# A nanobody interface on FhuC

The nanobody covered a surface of helices and loops on FhuC, the iron(3+)-hydroxamate import ATP-binding protein from Pseudomonadota. This surface combined hydrophobic side chains with acidic residues and several arginines. All structures, and all gains or losses in binding, were computed rather than measured.

Target sequence: MSSDVLRLNNVTLAWGNQTILKEISGGFRRGSFTAIVGPNGAGKSTLIKALAGQLAPKSGEILLAPEFKRNIALLPQQSELDRDFPMTTFDLVSMGVWRHLGPFRSLSSAQRQQIMQALVQVGLVEQAQDLIGSLSGGQLQRALFARLLVRDAQLIILDEPFAAVDEETQEGLIPILQQWHRDGRTLLIVLHDEELVQRIVPETLVIGRGVVAWGPTAETFTTANMRTAQRRCRAIG

Starting nanobody sequence: EVQLVESGGGVVQPGGSLRLSCVASRITIDDHFMAWYRQTPGNQRDWLATINPGGSTNYADSVKGRFTVSRDNAKNTVYLQMNSLRPEDTALYYCRDLNNFYWGQGTLVTVSS

A model of the two together, with the target as the first chain:
Amino acid sequence: MSSDVLRLNNVTLAWGNQTILKEISGGFRRGSFTAIVGPNGAGKSTLIKALAGQLAPKSGEILLAPEFKRNIALLPQQSELDRDFPMTTFDLVSMGVWRHLGPFRSLSSAQRQQIMQALVQVGLVEQAQDLIGSLSGGQLQRALFARLLVRDAQLIILDEPFAAVDEETQEGLIPILQQWHRDGRTLLIVLHDEELVQRIVPETLVIGRGVVAWGPTAETFTTANMRTAQRRCRAIG
Amino acid sequence: EVQLVESGGGVVQPGGSLRLSCVASRITIDDHFMAWYRQTPGNQRDWLATINPGGSTNYADSVKGRFTVSRDNAKNTVYLQMNSLRPEDTALYYCRDLNNFYWGQGTLVTVSS
């Protein structure tokens, strides 16, 4: 039995005819916490979408361990929200439990309690009935984390979860990530902040149109590897 | 890749009806909140209707009573039934996956005499 949750065998990713990442091989071990880093245009979001099953590889294969089927949660990069986005904070968080809807297709009292407990944990109980378009960027991110708490997935993929939030919100959410890791969940996170990655993420994958380095953060997230990644993304022939 | 593809748009006379479809690929939407929006040239996209996984619906005042959103999870599809169409309903119509914030490609509806 492989210890990998995700294994990549010679994976090439493309959008149409534009190749983004070439010939990626390797694996994410069960219970690991890996930062995916690289310059803009390196293919980080493309890789995340492929690992989440939202983009089929152009060639090669991505193998998901069978017990993780339907046990993946993706926090997408925060998108533009319209002012009248048509749901409350409670509704957004409730998305995490609908996968296990009973025969009557409505939330149980136990599920409603689960949602409220997640809102307590992220400090949003008073905003539960507010429309999410009225939330600050930090509050929206807390709501999205509450949704992940409710989803309770064993593979959690986070695409730049702190890019649009202040330091206070970031530091308040980091303990949730650390607890998920201590609980044995598998985490993949796209981050830009080297100091944060060095502080909290034990493994790093450096990409630049392919794998530059993959391994323990201290040995992998280096100036030399980042220079290599940047050179590959500039693609000066 | 994940795609939301709308269809069923076209030209219809005032008072007529159309049914729009939105088919999802590379993503299962049966436990997702889905919505319909529309856009006229030079304006932002306006929300019209939402349907949750349990089948509960909500509508903008401008279309309430005339439009009905529904879903067929076996076909991975969401519908917008549009009745009593008016010239001001002329727009590009989009479906949206509210769980992931994905937009469809749009389908054009023209209401003209």
């Amino acid at each position: 039995m492989s210890s990998d949750v995700l294994r990549l065998n010679n994976v090439t990713l493309a959008w149409g005819n534009q190749t983004i990442l070439k010939e990626i091989s390797g694996g994410f071990r069960r219970g690991s916490f890996t930062a995916i880093v690289g310059p803009n245009g390196a293919g980080k979001s493309t890789l995340i979408k492929a690992l989440a099953g939202q983009l089929a590889p152009k060639s090669g294969e991505i193998l998901l361990a069978p017990e993780f089927k339907r046990n993946i949660a993706l926090l997408p990069q925060q998108s533009e929200l319209d002012r009248d986005f048509p749901m409350t904070t409670f509704d957004l968080v409730s998305m995490g439990v609908w996968r296990h809807l009973g025969p009557f297709r409505s939330l149980s009292s136990a599920q409603r309690q689960q949602i409220m407990q997640a809102l307590v944990q992220v400090g949003l109980v008073e905003q539960a009935q507010d429309l999410i378009g009225s939330l600050s960027g930090g509050q929206l991110q807390r709501a999205l984390f509450a949704r992940l708490l409710v989803r309770d997935a064993q593979l959690i993929i986070l695409d730049e979860p702190f890019a649009a939030v202040d330091e206070e919100t970031q530091e308040g959410l980091i303990p949730i990530l650390q607890q998920w890791h201590r609980d044995g969940r598998t985490l993949l996170i796209v981050l830009h902040d080297e100091e944060l990655v060095q502080r909290i993420v034990p493994e790093t994958l450096v990409i630049g149109r392919g794998v530059v380095a993959w391994g323990p953060t201290a040995e992998t997230f280096t100036t030399a590897n980042m220079r290599t990644a940047q050179r590959r993304c500039r693609a000066i022939g | 890749e994940v795609q939301l593809v709308e269809s069923g748009g076209g030209v219809v006379q005032p008072g007529g009806s159309l049914r729009l479809s939105c088919v999802a690929s590379r993503i299962t939407i049966d436990d997702h909140f889905m919505a319909w929006y529309r856009q006229t040239p030079g304006n932002q996209r306006d929300w019209l209707a939402t349907i949750n996984p349990g089948g509960s619906t909500n509508y903008a005042d401008s279309v309430k009573g005339r439009f009905t959103v529904s879903r067929d999870n076996a076909k991975n599809t969401v519908y917008l039934q549009m009745n009593s169409l008016r010239p001001e309903d002329t727009a590009l119509y989009y479906c949206r996956d509210l769980n992931n914030f994905y937009w469809g490609q749009g389908t054009l509806v023209t209401v003209s005499s």

Residues were numbered sequentially along each chain, without an antibody numbering scheme. Each trial mutated the best design so far, called the template, and was compared with it.

## CDR3 and its neighbouring loops

Trial 1 gave the binder D30E and F101Y, and it was predicted to bind far worse. In the template, CDR1 residue Asp30 had no steady contact, while CDR3 residue Phe101 lay against target Leu81 and Phe85. The mutations added only a methylene and a hydroxyl, but the variant could not be placed reliably on FhuC, leaving the loss unexplained.

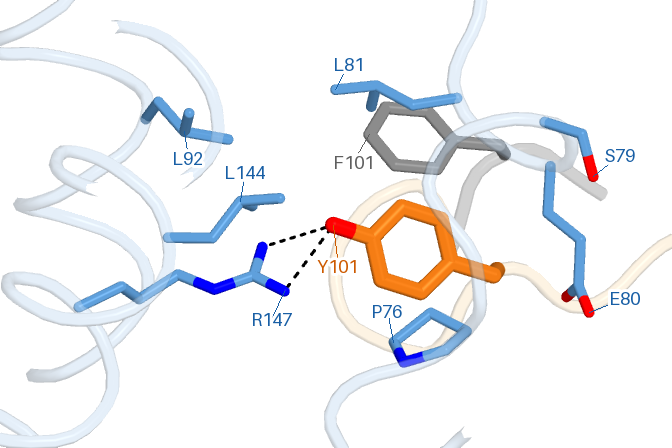
F101Y, with the old side chain in gray, the new one in orange and target residues including Glu80, Leu81 and Leu144 in blue. Throughout, dashed lines are the polar contacts of just the one model drawn; the text follows the consensus of the predictions, so the two can differ.

In trial 2, the L98Q and N99Y variant performed much worse than the template in the predictions. Binder Leu98 had touched target Phe85, Pro86 and Met87, while binder Asn99 had met target Met95 and hydrogen-bonded through its backbone to Arg147. No dependable complex emerged. A polar glutamine may have suited that hydrophobic patch poorly, although its effect was not isolated.

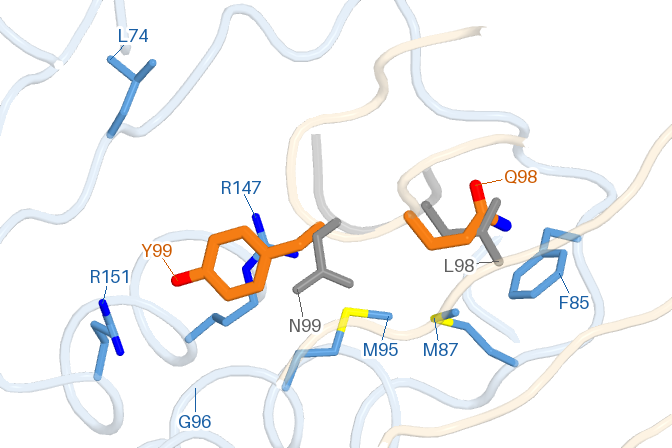
N99Y and L98Q beside target Phe85, Met87, Met95 and Arg147.

Taken together, R26Y, I27M and D31L in trial 3 were expected to weaken binding greatly. Binder Arg26 had hydrogen-bonded to the backbone of target Gly53 and rested on Ala56, whereas tyrosine only grazed Gly53. Binder Leu31 still touched target Arg99 but lacked the aspartate's salt bridge to it and its contact with target Trp98. Binder Met27 found no steady partner. Losing the polar bonds plausibly contributed.

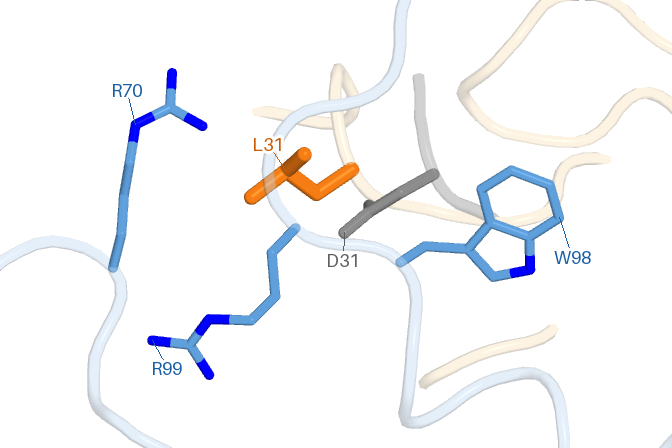
D31L beside target Arg70, Trp98 and Arg99.

Trial 4 combined D31W with N99I: modelled binding was far weaker than the template's. Tryptophan removed the charge with which binder Asp31 had paired with target Arg99, and isoleucine replaced the asparagine lying against target Met95. The variant's placement was too uncertain to show which mattered.

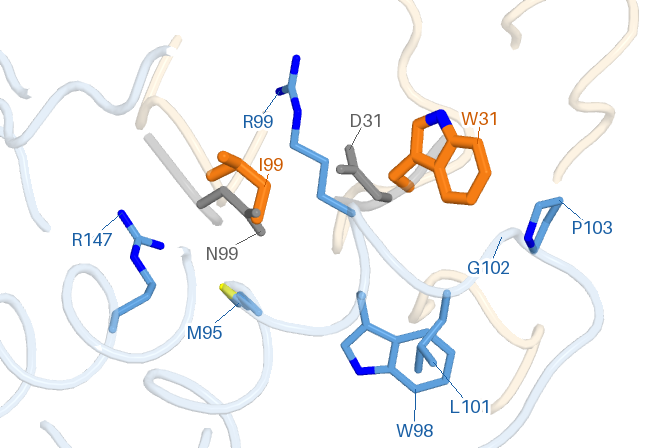
D31W and N99I beside target Met95, Trp98, Arg99 and Arg147.

## CDR2 and the aromatic contacts

The G54F and F101Q variant of trial 5 was dropped, with much poorer predicted binding. Binder Gly54 had brushed target Trp98, Leu101 and Arg105, where a phenyl ring may have lacked room. Glutamine also removed the binder ring that had met target Leu81 and Phe85. Without a reliable model of the complex, both explanations remained tentative.

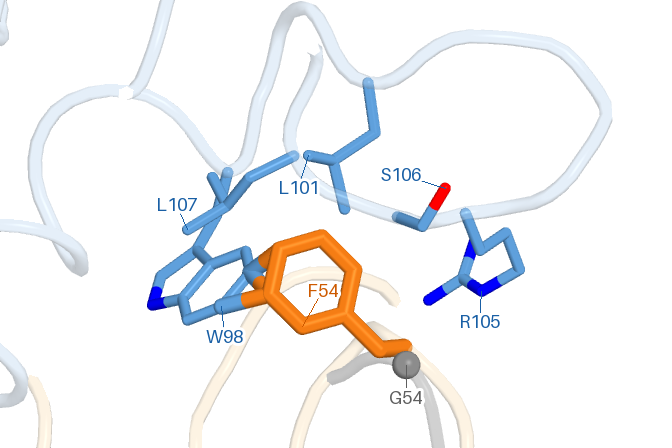
G54F beside target Trp98, Leu101 and Arg105.

Given I27Y and T50A in trial 6, the binder was predicted to bind far worse. Its Ile27 and Thr50 had only skimmed target Gln54 and Pro86, respectively. Afterwards, binder Tyr27 had no stable contact, Ala50 rested on target Phe85, and binder Arg26 had left target Ala56. These modest changes did not explain so large a loss.

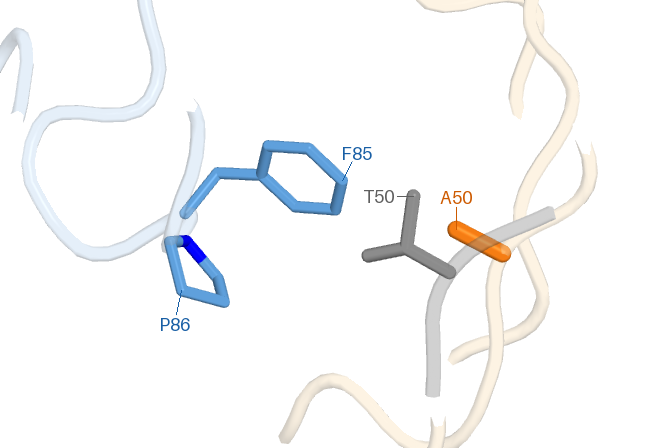
T50A beside target Phe85 and Pro86.

In trial 7, the D31T, F33W and F101Y variant performed about on par with the template computationally, and was not carried forward. Binder Thr31 lacked the salt bridge to target Arg99. Binder Trp33 kept target Met87 and Met95 while trading Trp98 for Asp91, and binder Tyr101 kept target Leu81 while trading Phe85 for Pro76. Gains and losses may have balanced. In this combination at least, neither Asp31 nor Phe101 was indispensable to the binder.

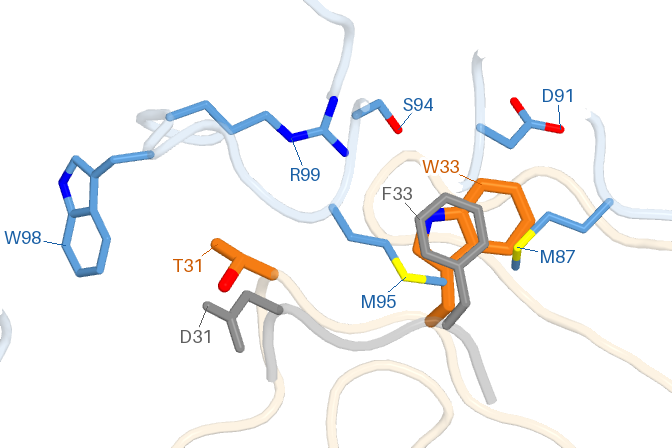
F33W and D31T beside target Met87, Asp91, Met95 and Arg99.

## The surface around target Asp82, Phe85 and Met95

Taken as a pair, R96Y and L98W in trial 8 were expected to tighten binding, and the variant became the template. Binder Arg96 had formed a salt bridge with target Asp82, whereas tyrosine hydrogen-bonded to the backbones of target Glu80 and Asp82. Binder Trp98 kept the leucine's contacts with target Phe85 and Met87, gave up Pro86, and reached Leu81, Asp82, Met95 and Ile132. Its backbone also bonded to target Arg147.

The broad indole ring probably filled this largely hydrophobic patch more completely than leucine, though the gain could not be assigned to either mutation alone. Elsewhere, binder Asp31 gained a salt bridge to target Arg70, and binder Phe101 reached target Glu80 and Leu144.

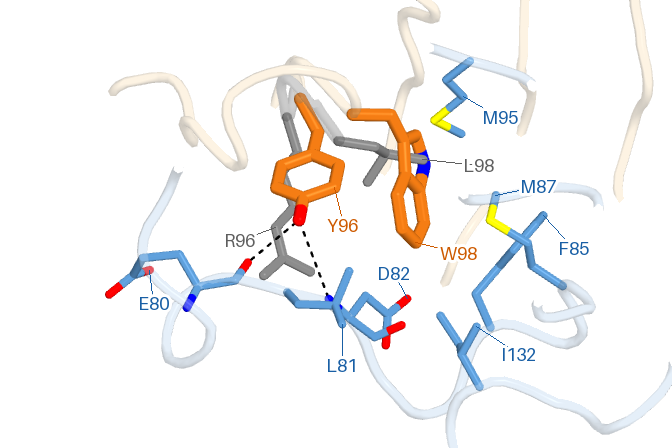
L98W and R96Y among target Glu80, Asp82, Phe85, Met95 and Ile132.

Trial 9 introduced T28S and Y96I: computed binding fell far below that of the new template. Binder Ser28 lost only a faint contact with target Arg70. Binder Ile96, short and without a hydroxyl, could not reproduce the tyrosine's bonds to the target backbone. The nanobody also shifted, separating its Val2 from target Gln54, which suggested that those bonds had helped to position it.

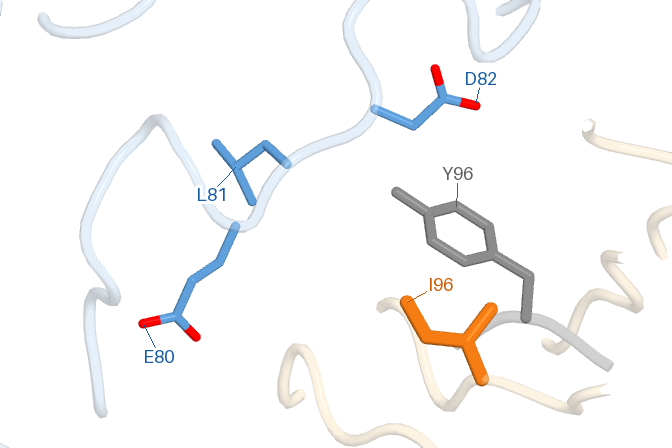
Y96I beside target Glu80, Leu81 and Asp82.

The T50I, N99W and Y102H variant of trial 10 was kept as the template, with better predicted binding. Binder Trp99 retained the backbone hydrogen bond to target Arg147 and added packing against Met95, Gly96, Arg147 and Arg151. Binder Ile50 settled against target Phe85, which threonine had only grazed, while binder His102 lacked the tyrosine's hydrogen bond to target Gln54. Indole rings pack well against methionine and arginine, and the added contacts may have outweighed the lost bond, but no mutation was tested singly.

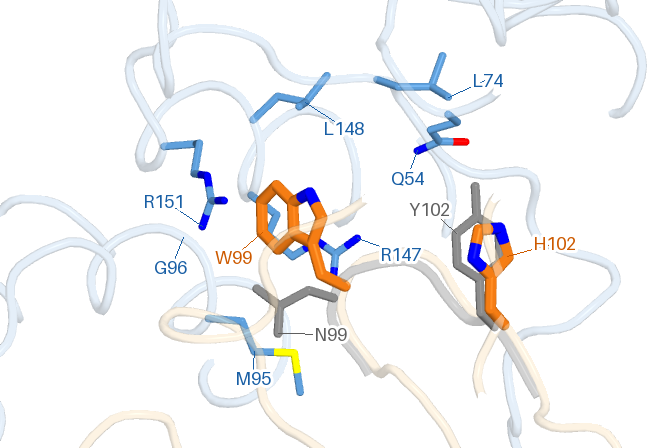
N99W and Y102H with target Gln54, Met95, Gly96, Arg147 and Arg151.

## The surface around target Arg147 and Arg70

When trial 11 gave the binder I27L, F33L and F101P, it was predicted to bind far worse. Binder Phe101 had by then lain among target Pro76, Glu80, Leu81, Leu144 and Arg147, of which proline reached only Glu80. Binder Leu33 kept target Met95 but exchanged target Trp98 for Phe85, and binder Leu27 made no lasting contact. Reduced aromatic packing was a likely cause, and proline may also have constrained CDR3.

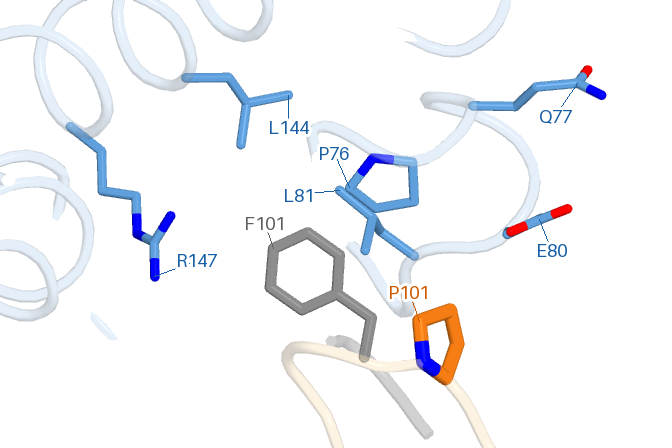
F101P beside target Pro76, Glu80, Leu81, Leu144 and Arg147.

In trial 12, the T28D, W99D and F101Y variant performed much worse than the template in the predictions. Binder Asp28 gained a salt bridge to target Arg70, but binder Asp99 scarcely reached target Arg147, and binder Tyr101 lost target Leu144 and Arg147. Despite the nearby arginines, a small acidic side chain apparently could not replace the packing of binder Trp99.

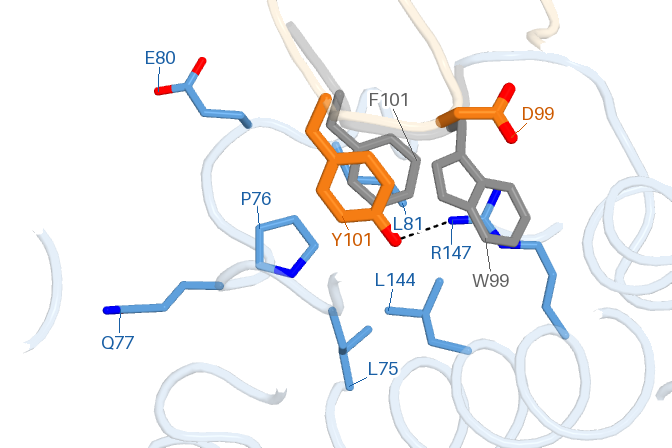
F101Y and W99D beside target Pro76, Leu81, Leu144 and Arg147.

Taken together, D30M and P53V in trial 13 were expected to weaken binding sharply. Binder Asp30 formed a salt bridge with target Arg70 in this template, whereas uncharged methionine merely lay against it. Binder Val53 touched target Trp98, as proline had. Nearby, binder Asp31 lost its salt bridge to target Arg151 and binder Phe33 left target Trp98, suggesting a wider loosening of CDR1.

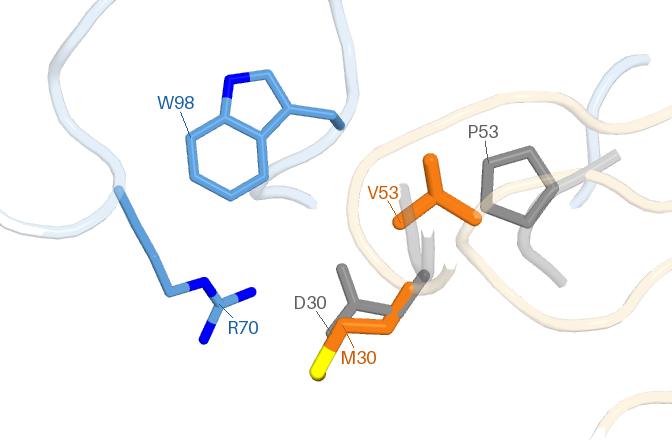
P53V and D30M beside target Arg70 and Trp98.

Trial 14 combined T28D, Y96K and W99E: modelled binding was far weaker than the template's. Binder Lys96 formed a salt bridge with target Asp82 in place of the tyrosine's bonds to the target backbone. Binder Glu99 only brushed target Leu81 and Arg147, binder Asp28 had no steady partner, and binder Trp98 lost its backbone bond to target Arg147. The new charge pair seemingly could not offset the lost packing and hydrogen bonds.

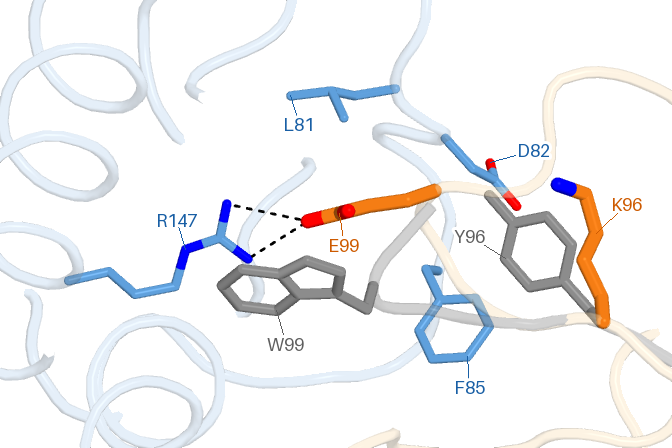
W99E and Y96K beside target Leu81, Asp82, Phe85 and Arg147, with the old binder laid onto the new pose.

## The interface as a whole

The best design was that of trial 10, carrying T50I, R96Y, L98W, N99W and Y102H. It was predicted to bind far better than the starting nanobody, and its interface was modelled with confidence.

Final sequence: EVQLVESGGGVVQPGGSLRLSCVASRITIDDHFMAWYRQTPGNQRDWLAIINPGGSTNYADSVKGRFTVSRDNAKNTVYLQMNSLRPEDTALYYCYDWWNFHWGQGTLVTVSS

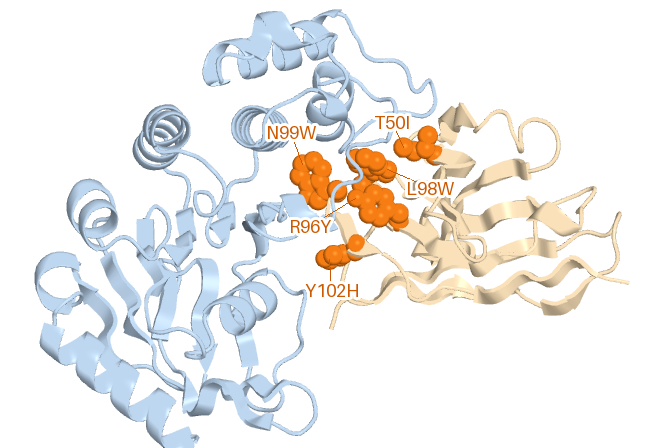
The whole final complex, with FhuC in pale blue, the nanobody in pale orange and side chains that differ from the start as orange spheres.

The predictions favored an aromatic CDR3, although every preference was inferred from mutations made in combination. Binder Trp98 covered the hydrophobic patch around target Phe85, Met87 and Met95, and binder Trp99 lay against target Arg147 and Arg151. Binder Tyr96 hydrogen-bonded to the target backbone, while binder Phe101 packed against target Leu81 and Leu144.

Around this core, the favored binder had aspartates at 30 and 31 facing target arginines, Arg26 bonded to the backbone of target Gly53, an aromatic ring at 33, and hydrophobic Ile50 against target Phe85. The predictions disfavored combinations that put a polar residue at binder position 98, an acid at 99, isoleucine or lysine at 96, a non-aromatic residue at 101, or a hydrophobic residue at 30 or 31. Charge pairing appeared to suit CDR1, whereas CDR3 fared best with large rings and hydrogen bonds involving the backbone.